Side-chain requirements of a minibinder against Streptomyces recombination endonuclease VII

The surface that the binder covers on Streptomyces recombination endonuclease VII has two main parts: a largely helical patch of methionine, isoleucine and alanine, and a loop bearing tryptophan, proline, phenylalanine and tyrosine. Both include polar and charged side chains. The binder is a 70-residue protein of three helices. All structures are computed, and the effect of each substitution is inferred from a prediction of the interface rather than measured.

Target sequence: MTSHARDYICGKPTKKGRPCTRSLHSWMVGFDFQYADGCWSHMSQPFQEAQDARKRADEEAWQAYLAADPICWGWPVPDDWDNWTYPQGGDINDQLSETALAMIMGNPESRASAILRHWQDGRCAICGHRRELVEDHDHFTGLTRGYLCRGCNTQEGVYQDSNTLFGRYRRRHPTSLLGLRIRYWDPFINDYAPPRTAETKQERWTDAASEGIGL

Starting binder sequence: MSLKEELVEKQQEVFKVEEKIKENEELKEKLEKLKSQFAYLILDKNPDDSFIKRAIKEGEELLEEVEELQ

Computed backbone of the complex, before any changes:
Amino acid sequence: MTSHARDYICGKPTKKGRPCTRSLHSWMVGFDFQYADGCWSHMSQPFQEAQDARKRADEEAWQAYLAADPICWGWPVPDDWDNWTYPQGGDINDQLSETALAMIMGNPESRASAILRHWQDGRCAICGHRRELVEDHDHFTGLTRGYLCRGCNTQEGVYQDSNTLFGRYRRRHPTSLLGLRIRYWDPFINDYAPPRTAETKQERWTDAASEGIGL
Amino acid sequence: MSLKEELVEKQQEVFKVEEKIKENEELKEKLEKLKSQFAYLILDKNPDDSFIKRAIKEGEELLEEVEELQ
């Protein structure tokens, strides 16, 4: 048969003397795999050092990311919402019937929701990418903060440190920037999300960990 | 007719009963929550079909309750 599968195996001696059967450590450069001279634990010192350098570079990039501001802080904030009308131009699949629009715009809270959606224009409030978004809310107040992609929503729930990108988002999120107040509608309980009463510290930590997961 | 188009038609039917029930606090509360439900689903680009079907069913139930008051 071929020997090509053998070319991707570590093969270095283990403590028991048998050849190591783990795959060679690998990484991508463009679309090509590069291979170390052994698995993650047996590869030679130059490969260990290169992997350590990649880990450090990844950590530095991550810390730089956490130090950034939410992308939505740079978006223009109109001066006056009293005269705002819902634009019906653009993608016809996003257009609302005139009757549905009138009913939404005639209710202050649903009008505020329409303003928020329009202002974000399908962009995640943290990273700015145009993706499928989910509605984020403050679990303590029950109020909507903005729309996030699933990745940012998950990270926002996990990262509690106030001195990060996610902490800055929580302090100055889209509804606060726009001066909007929207009760979060939770379709799973078929009701507005209830604000929390005073809780024990343990109860708050447990709830935050479980409720920080998006849809 | 799409499911979202059915939702919009149900919204129109439900909103028409607001004047009929303005003196009934229980039905007013149901109507207000249903309005929020409709807005949430109509503004969502990709709403879950099961939530749309639930909203339509609840709208039908409200209309039946209003008929029973007549």
């Amino acid at each position: 048969m071929t020997s090509h599968a053998r070319d991707y195996i570590c093969g270095k001696p283990t403590k028991k003397g048998r050849p190591c059967t783990r795959s060679l450590h690998s990484w991508m450069v463009g679309f090509d795999f590069q291979y170390a001279d052994g698995c993650w634990s047996h590869m030679s010192q130059p490969f260990q050092e290169a992997q350590d350098a990649r880990k450090r570079a990844d950590e530095e990039a991550w810390q730089a990311y956490l130090a950034a501001d939410p992308i939505c802080w740079g978006w223009p904030v109109p001066d006056d919402w009293d005269n705002w009308t819902y634009p019906q131009g653009g993608d016809i699949n996003d257009q609302l019937s005139e009757t549905a629009l009138a009913m939404i715009m005639g209710n202050p809270e649903s009008r505020a929701s329409a303003i928020l959606r329009h202002w974000q224009d399908g962009r995640c409030a943290i990273c700015g990418h145009r993706r499928e978004l989910v509605e984020d809310h403050d679990h303590f107040t029950g109020l909507t903060r903005g729309y996030l992609c699933r990745g940012c929503n998950t990270q926002e729930g996990v990262y509690q440190d106030s001195n990060t990108l996610f902490g800055r988002y929580r302090r100055r999120h889209p509804t606060s920037l726009l001066g909007l107040r929207i009760r979060y509608w939770d379709p799973f309980i078929n009701d507005y999300a209830p604000p929390r009463t005073a809780e024990t510290k343990q109860e708050r930590w447990t709830d935050a960990a479980s409720e920080g997961i998006g849809l | 007719m799409s499911l979202k188009e059915e939702l919009v038609e149900k919204q129109q039917e439900v909103f028409k009963v607001e004047e009929k029930i303005k003196e009934n606090e229980e039905l007013k509360e149901k109507l207000e929550k249903l309005k929020s439900q409709f807005a949430y689903l109509i503004l969502d680009k990709n709403p879950d079909d099961s939530f749309i079907k639930r909203a339509i069913k609840e709208g039908e139930e409200l209309l039946e309750e209003v008929e029973e008051l007549q």

Each mutant is made from the parent sequence, meaning the best design at that point. Residues numbered up to 70 below belong to the binder, and all higher numbers belong to the target.

(1) Gln37→His replaces a helix 2 glutamine that lies against target Trp185 and hydrogen-bonds to Asn190. Against the parent sequence, it likely loses on binding and is discarded. Histidine keeps the tryptophan contact but not the hydrogen bond, probably because its rigid ring cannot place a polar atom where the flexible amide does.

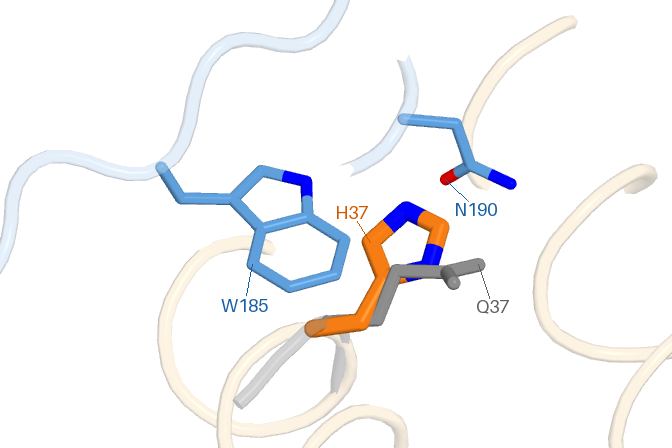
Gln37→His beside target Trp185 and Asn190, with the old side chain gray, the new one orange and target residues blue. Each close-up shows one of several predicted models, with close polar atoms joined by dashes; only those that persist from model to model count as bonds in the text.

(2) Gln12→Thr/Leu43→Ile/Phe51→Trp alters all three helices. Gln12 touches target Thr99 and Met103, and Phe51 touches Pro187 and Phe188. Leu43 sits among Ile104, Ser113, Ala114 and Arg117, its backbone hydrogen-bonded to the arginine. This mutant is predicted to be a weaker binder than the parent. Trp51 retains both partners, but Thr12 keeps only Met103 and Ile43 only its packing with Ile104 and Arg117, so thinner contact at either site may be responsible.

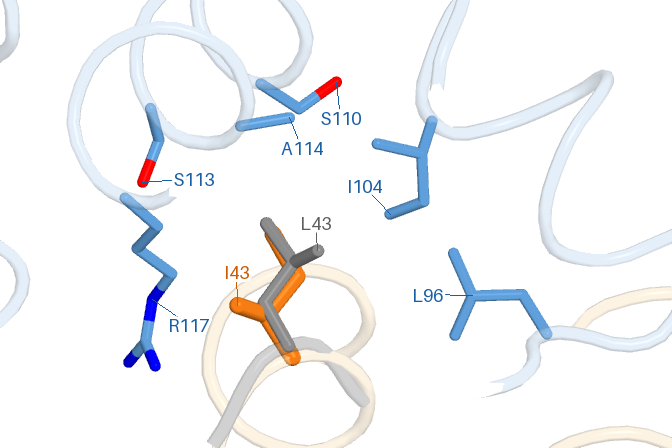
Leu43→Ile among target Leu96, Ile104, Ser113, Ala114 and Arg117.

(3) Leu43→Ile now stands alone, changing the leucine held between target Ile104, Ser113, Ala114 and Arg117. Put simply, the binder is expected to stick less tightly, and leucine stays. The Ser113 and Ala114 contacts and the backbone hydrogen bond disappear. As the two residues are isomers, shape is the likely cause: isoleucine branches closer to the backbone and seems to fill this site less well.

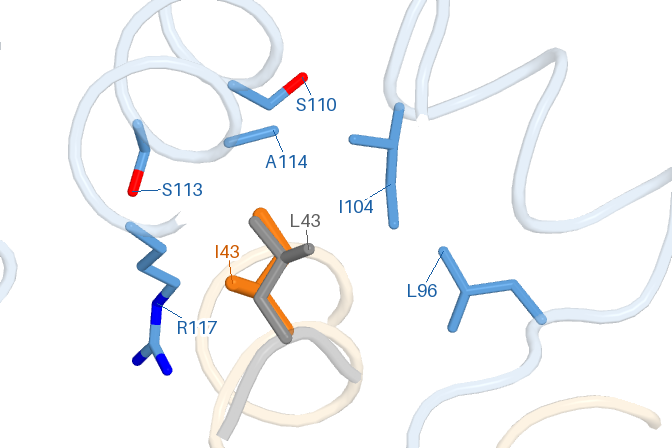
Leu43→Ile with target Ile104, Ser110, Ser113, Ala114 and Arg117.

(4) Phe51→Met removes the helix 3 ring that rests on target Pro187 and Phe188. What follows for predicted binding is impairment, and the parent stands. Methionine reaches only Pro187, and binder Arg54 loses its hydrogen bond to Asn190. A flat aromatic face probably suits these two target rings better than a flexible chain does.

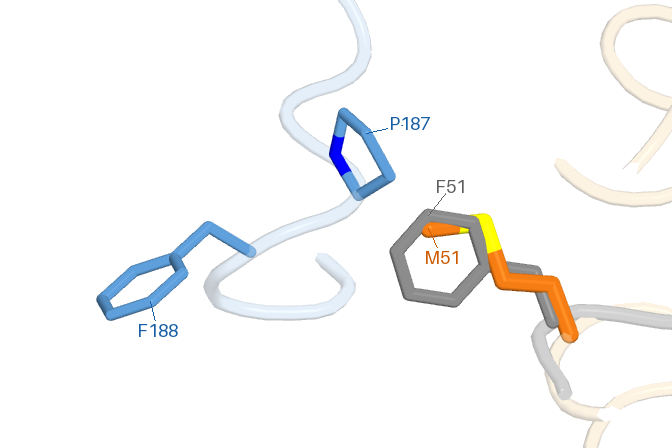
Phe51→Met beside target Pro187 and Phe188.

(5) Gln12→Arg/Gln37→Met/Ala39→Leu replaces the glutamine on target Thr99 and Met103, the glutamine on Trp185 and Asn190, and an alanine that grazes Ile104 and Ser110. Against the parent sequence, the combination likely loses heavily on binding. No reliable placement of the binder emerges, so contacts cannot explain the result. Crowding at position 39 and loss of the amide at 37 are both plausible.

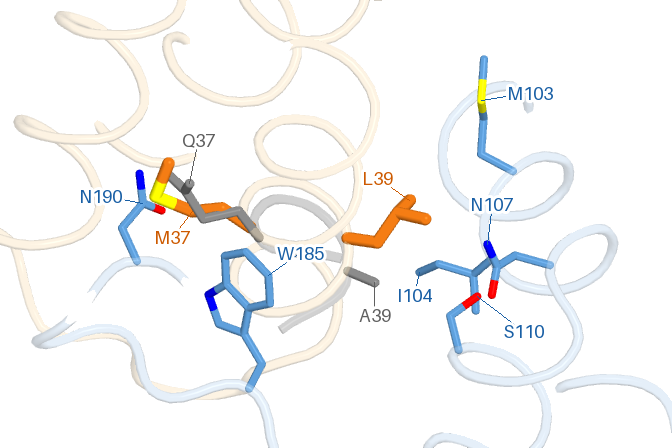
Ala39→Leu and Gln37→Met with target Ile104, Ser110, Trp185 and Asn190.

(6) Asn46→Lys changes a residue in the loop after helix 2 that has no persistent contact with the target. Set against the parent, this mutant is predicted to be a stronger binder, and Lys46 is carried forward. Lysine finds no lasting partner either, so the contacts leave the gain unexplained. An effect on loop conformation or overall charge is possible.

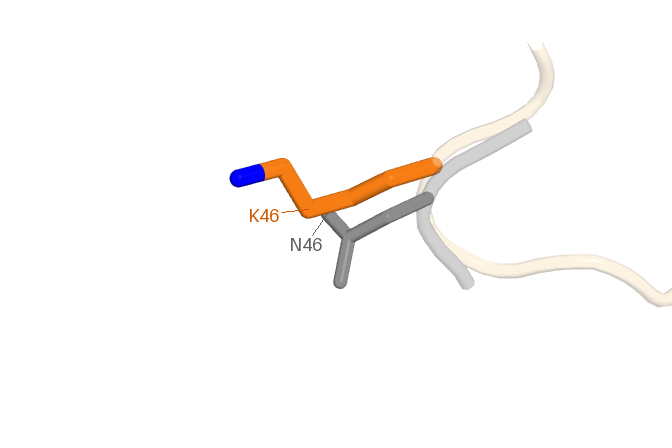
Asn46→Lys, with no target residue near enough to be drawn.

(7) Gln12→Ile/Tyr40→Lys/Phe51→His changes the residues lying on target Thr99 and Met103, on Trp185 and Pro187, and on Pro187 and Phe188, respectively. In short, the binder is expected to stick about as before, and the parent is retained. Ile12 keeps both partners, Lys40 exchanges ring packing for a salt bridge to Glu135, and His51 holds only Pro187. Binder Ile42 and Leu43 also pick up Leu96 and Ile92, respectively. Gains and losses may cancel.

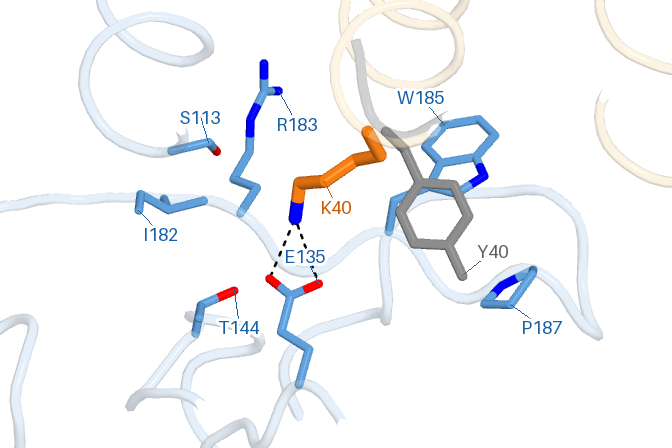
Tyr40→Lys with target Glu135, Arg183, Trp185 and Pro187.

(8) Gln11→Phe/Phe15→Leu/Glu32→Asp alters two helix 1 residues on target Met103 and a helix 2 glutamate that brushes Asn107 and Tyr192. The computed consequence is enhanced binding, and all three substitutions enter the parent sequence. Phe11 and Leu15 both meet Met103, Asp32 only skims Tyr192, and binder Leu43 loses Ala114. Moving the ring one helical turn and replacing a polar amide may enclose the methionine better, although no single substitution can be credited.

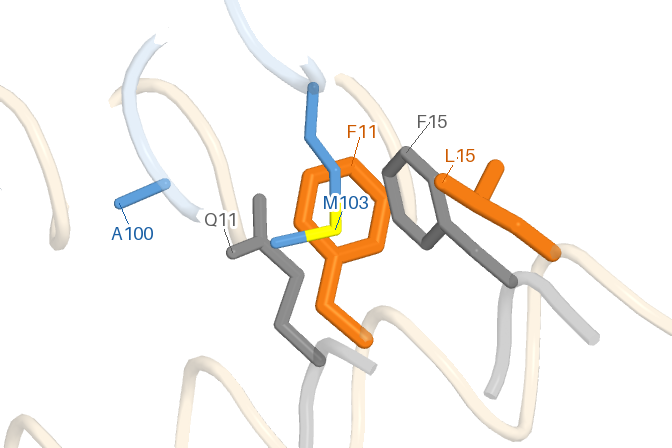
Gln11→Phe and Phe15→Leu beside target Ala100 and Met103.

(9) Val8→Glu/Arg54→Gln replaces a helix 1 valine touching target Thr99, Ala100 and Met103, and a helix 3 arginine that lies along Asn190 and hydrogen-bonds to the Pro187 backbone. Against the parent, the pair likely loses on binding. Glu8 hydrogen-bonds to Ser97 and keeps Met103, whereas Gln54 scarcely reaches Asn190. Glutamine may be too short to secure the target loop, though reduced packing at position 8 could also contribute.

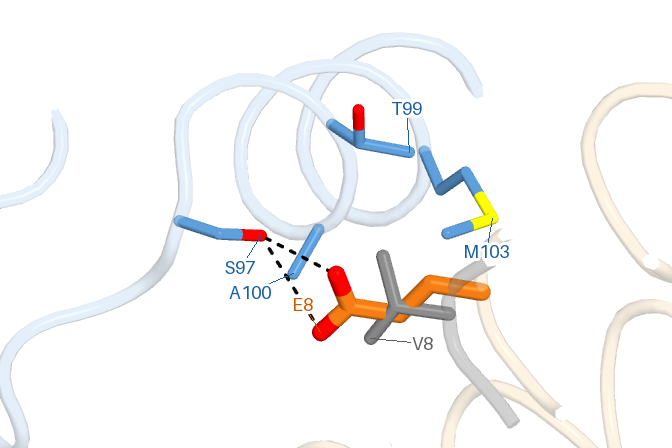
Val8→Glu with target Ser97, Thr99, Ala100 and Met103.

(10) Gln12→Asn/Leu43→Phe shortens the glutamine on target Thr99 and Met103 and enlarges the leucine on Ile104 and Arg117. This mutant is modelled as a far weaker binder than the parent. The binder shifts, with Asn12 hydrogen-bonding to Ser97 and Phe43 meeting Ile92, Ser113, Ala114 and Arg117. Target Ala100 passes from Val8 to Phe11 and Leu15, and Ile104 loses both positions 42 and 43. The bulky ring may be pushing helix 2 out of place.

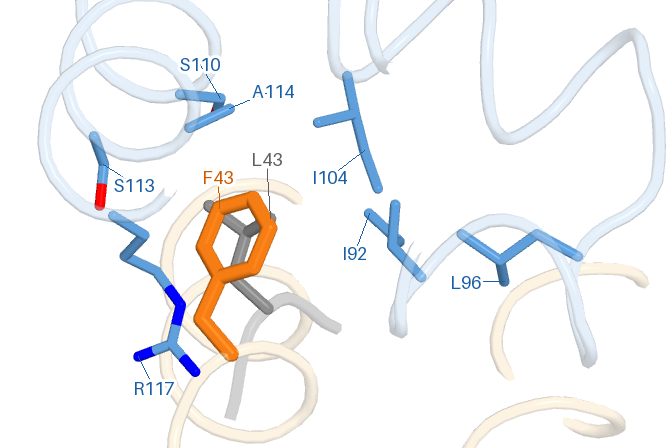
Leu43→Phe among target Ile92, Ile104, Ser113, Ala114 and Arg117.

(11) Ser36→Pro/Lys45→Gln replaces a helix 2 serine that contacts target Trp185 and hydrogen-bonds to Tyr192, along with a loop lysine lacking a regular partner. Put simply, the binder is predicted to hold less tightly, and neither substitution is kept. Proline touches both rings without the hydrogen bond, Gln45 grazes Arg117, and binder Leu43 regains Ala114. The missing hydroxyl and proline's tendency to distort helices are plausible causes.

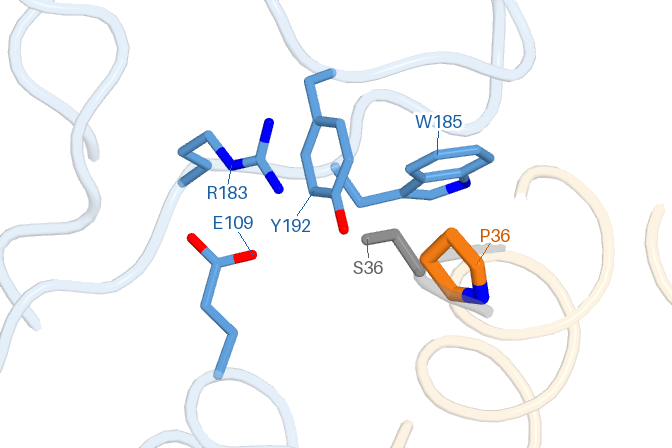
Ser36→Pro with target Glu109, Arg183, Trp185 and Tyr192.

(12) Lys35→Glu/Tyr40→Lys changes two helix 2 residues, a lysine in marginal contact with target Asn107 and the tyrosine on Trp185 and Pro187. What follows for predicted binding is enhancement, and both substitutions are carried forward. Glu35 hydrogen-bonds to Asn107, Lys40 forms a salt bridge with Glu135, and binder Leu43 adds Ser113 and Ala114. Either polar pairing may supply the gain. The same bridge forms in mutant 7, where the accompanying substitutions could have masked a benefit.

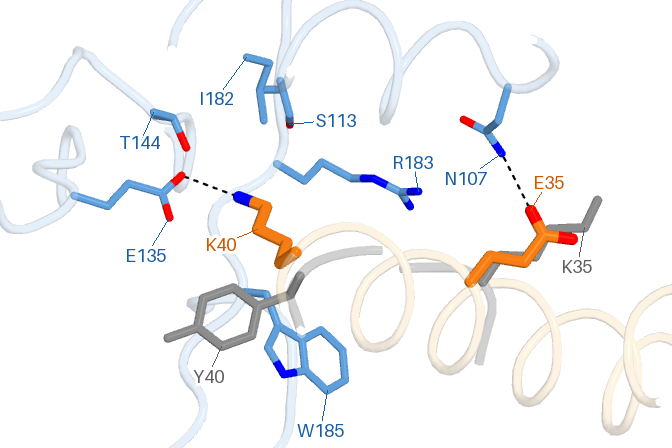
Tyr40→Lys and Lys35→Glu with target Asn107, Glu135 and Trp185.

(13) Asp32→His/Ala39→Ile removes an aspartate that, in the current parent, forms a salt bridge with target Arg183 and hydrogen bonds with Tyr192, and enlarges the alanine near Ile104 and Ser110. Against the parent, the pair likely loses by a wide margin on binding. His32 only brushes Tyr192, while Ile39 presses on Ile104 and Ser110. Binder Lys33 loses Tyr192, and Lys45 its hydrogen bond to the Asp91 backbone. Both the missing negative charge and the added bulk may matter.

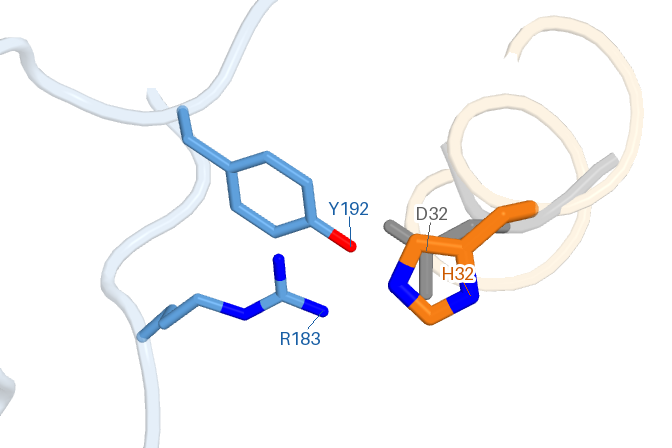
Asp32→His beside target Arg183 and Tyr192.

(14) Asp32→Tyr/Lys33→Ala/Leu43→Ile replaces the aspartate paired with target Arg183 and Tyr192, a lysine that lies on Trp185 and Tyr192 while pairing with Asp191, and the leucine in the Ile104 site. The mutant is predicted to be a much weaker binder than the parent. Its position on the target is too uncertain for contacts to be read. Removing two salt bridges presumably compounds the cost of isoleucine seen in mutant 3.

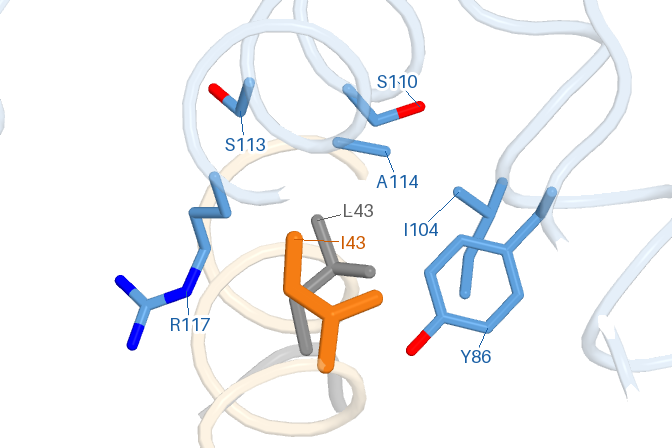
Leu43→Ile with target Tyr86, Ile104, Ser113, Ala114 and Arg117.

(15) Ser36→Ile/Ile42→Asn/Phe51→Ser changes the serine bonded to target Tyr192, the helix 2 isoleucine on Ile104, and the ring on Pro187 and Phe188. In plain terms, the binder is expected to stick far less tightly. Ile36 touches Tyr192 without a hydrogen bond, Asn42 meets Ala100 instead, and Ser51 has no stable partner. Binder Gln12 gains a hydrogen bond to Thr99, but Val8 loses Ala100, and Asp32 loses its salt bridge and its backbone bond to Tyr192. The damage probably accumulates across both patches.

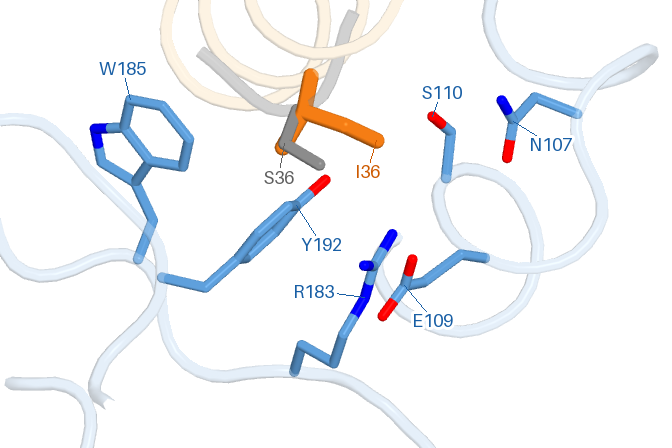
Ser36→Ile with target Arg183, Trp185 and Tyr192.

(16) Gln12→Val replaces a helix 1 glutamine that now rests on target Thr99 alone. The computed result is essentially no net effect on binding, and glutamine is retained. Valine touches Met103 instead, suggesting that one modest contact replaces another and that the amide is dispensable here.

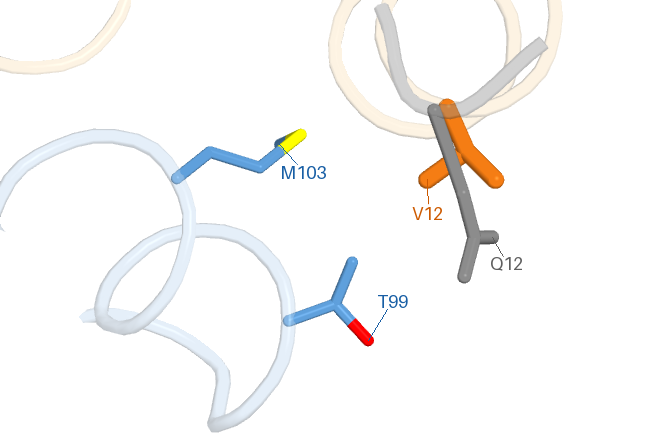
Gln12→Val beside target Thr99 and Met103.

(17) Val8→Glu, by itself, changes the valine lying on target Thr99 and Ala100. Against the parent sequence, it likely ties on binding and is not adopted. Glu8 keeps Ala100 and hydrogen-bonds to Ser97, while binder Lys45 trades the Asp91 backbone for a salt bridge with Asp94. These exchanges appear to balance, which points to Arg54→Gln as the liability in mutant 9, although the parent has since changed.

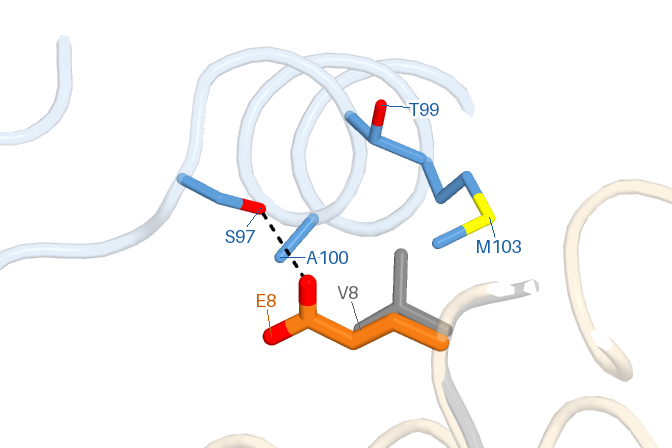
Val8→Glu near target Ser97, Thr99, Ala100 and Met103.

(18) Ala39→Thr modestly enlarges the alanine that just reaches target Ile104 and Ser110. Set against the parent, this mutant is predicted to be a roughly equivalent binder, and alanine stays. Threonine touches and hydrogen-bonds to Ser110, while binder Lys45 loses its bond to Asp91. The site seems to admit a small polar group, whereas leucine and isoleucine, tested only in combinations, may be too large.

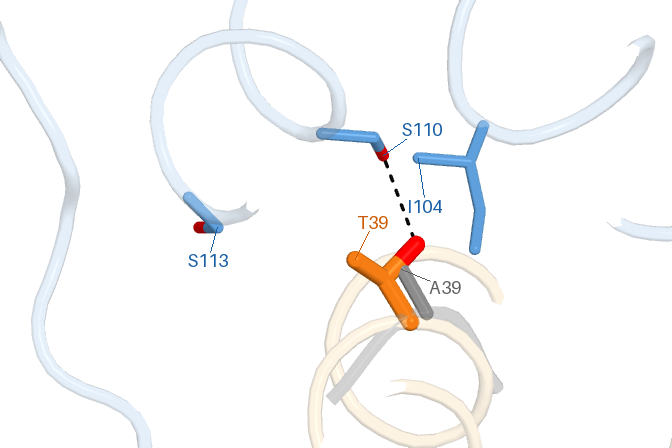
Ala39→Thr with target Ile104, Ser110 and Ser113.

The best design overall is mutant 12, which carries Gln11→Phe/Phe15→Leu/Glu32→Asp/Lys35→Glu/Tyr40→Lys/Asn46→Lys. It is predicted to bind far better than the starting design, and its interface is modelled with confidence.

Final binder sequence: MSLKEELVEKFQEVLKVEEKIKENEELKEKLDKLESQFAKLILDKKPDDSFIKRAIKEGEELLEEVEELQ

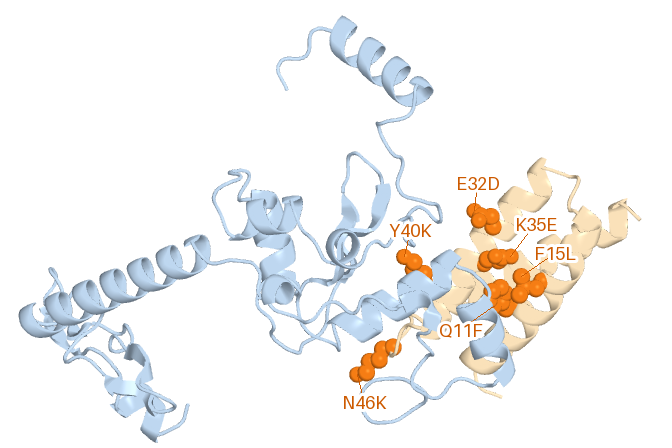
The final complex, with the target pale blue, the binder pale orange and side chains that differ from the start as orange spheres.

On the target's helical patch, the predictions favor closely fitted nonpolar side chains. The clearest case is binder Leu43 among Ile104, Ser113, Ala114 and Arg117, accompanied by Ile42 and a small residue at 39. Phe11 and Leu15 cover target Met103, while positions 8 and 12 tolerate some variation. On the target's aromatic loop, the predictions favor phenylalanine at 51 against Pro187 and Phe188, glutamine at 37 against Trp185, and probably arginine at 54 to reach the Pro187 backbone.

The favored design also places complementary polar groups along helix 2: Asp32 for target Arg183, Lys33 for Asp191, Glu35 for Asn107, Ser36 for Tyr192 and Lys40 for Glu135, although the evidence for each comes from combined substitutions. Lysine at 46 is favored without a steady contact. The predictions argue directly against isoleucine at 43, histidine at 37 and methionine at 51, and less directly against added bulk at 39 or 43, proline within helix 2, small polar residues at 42 and 51, and removal of the charges at 32 and 33.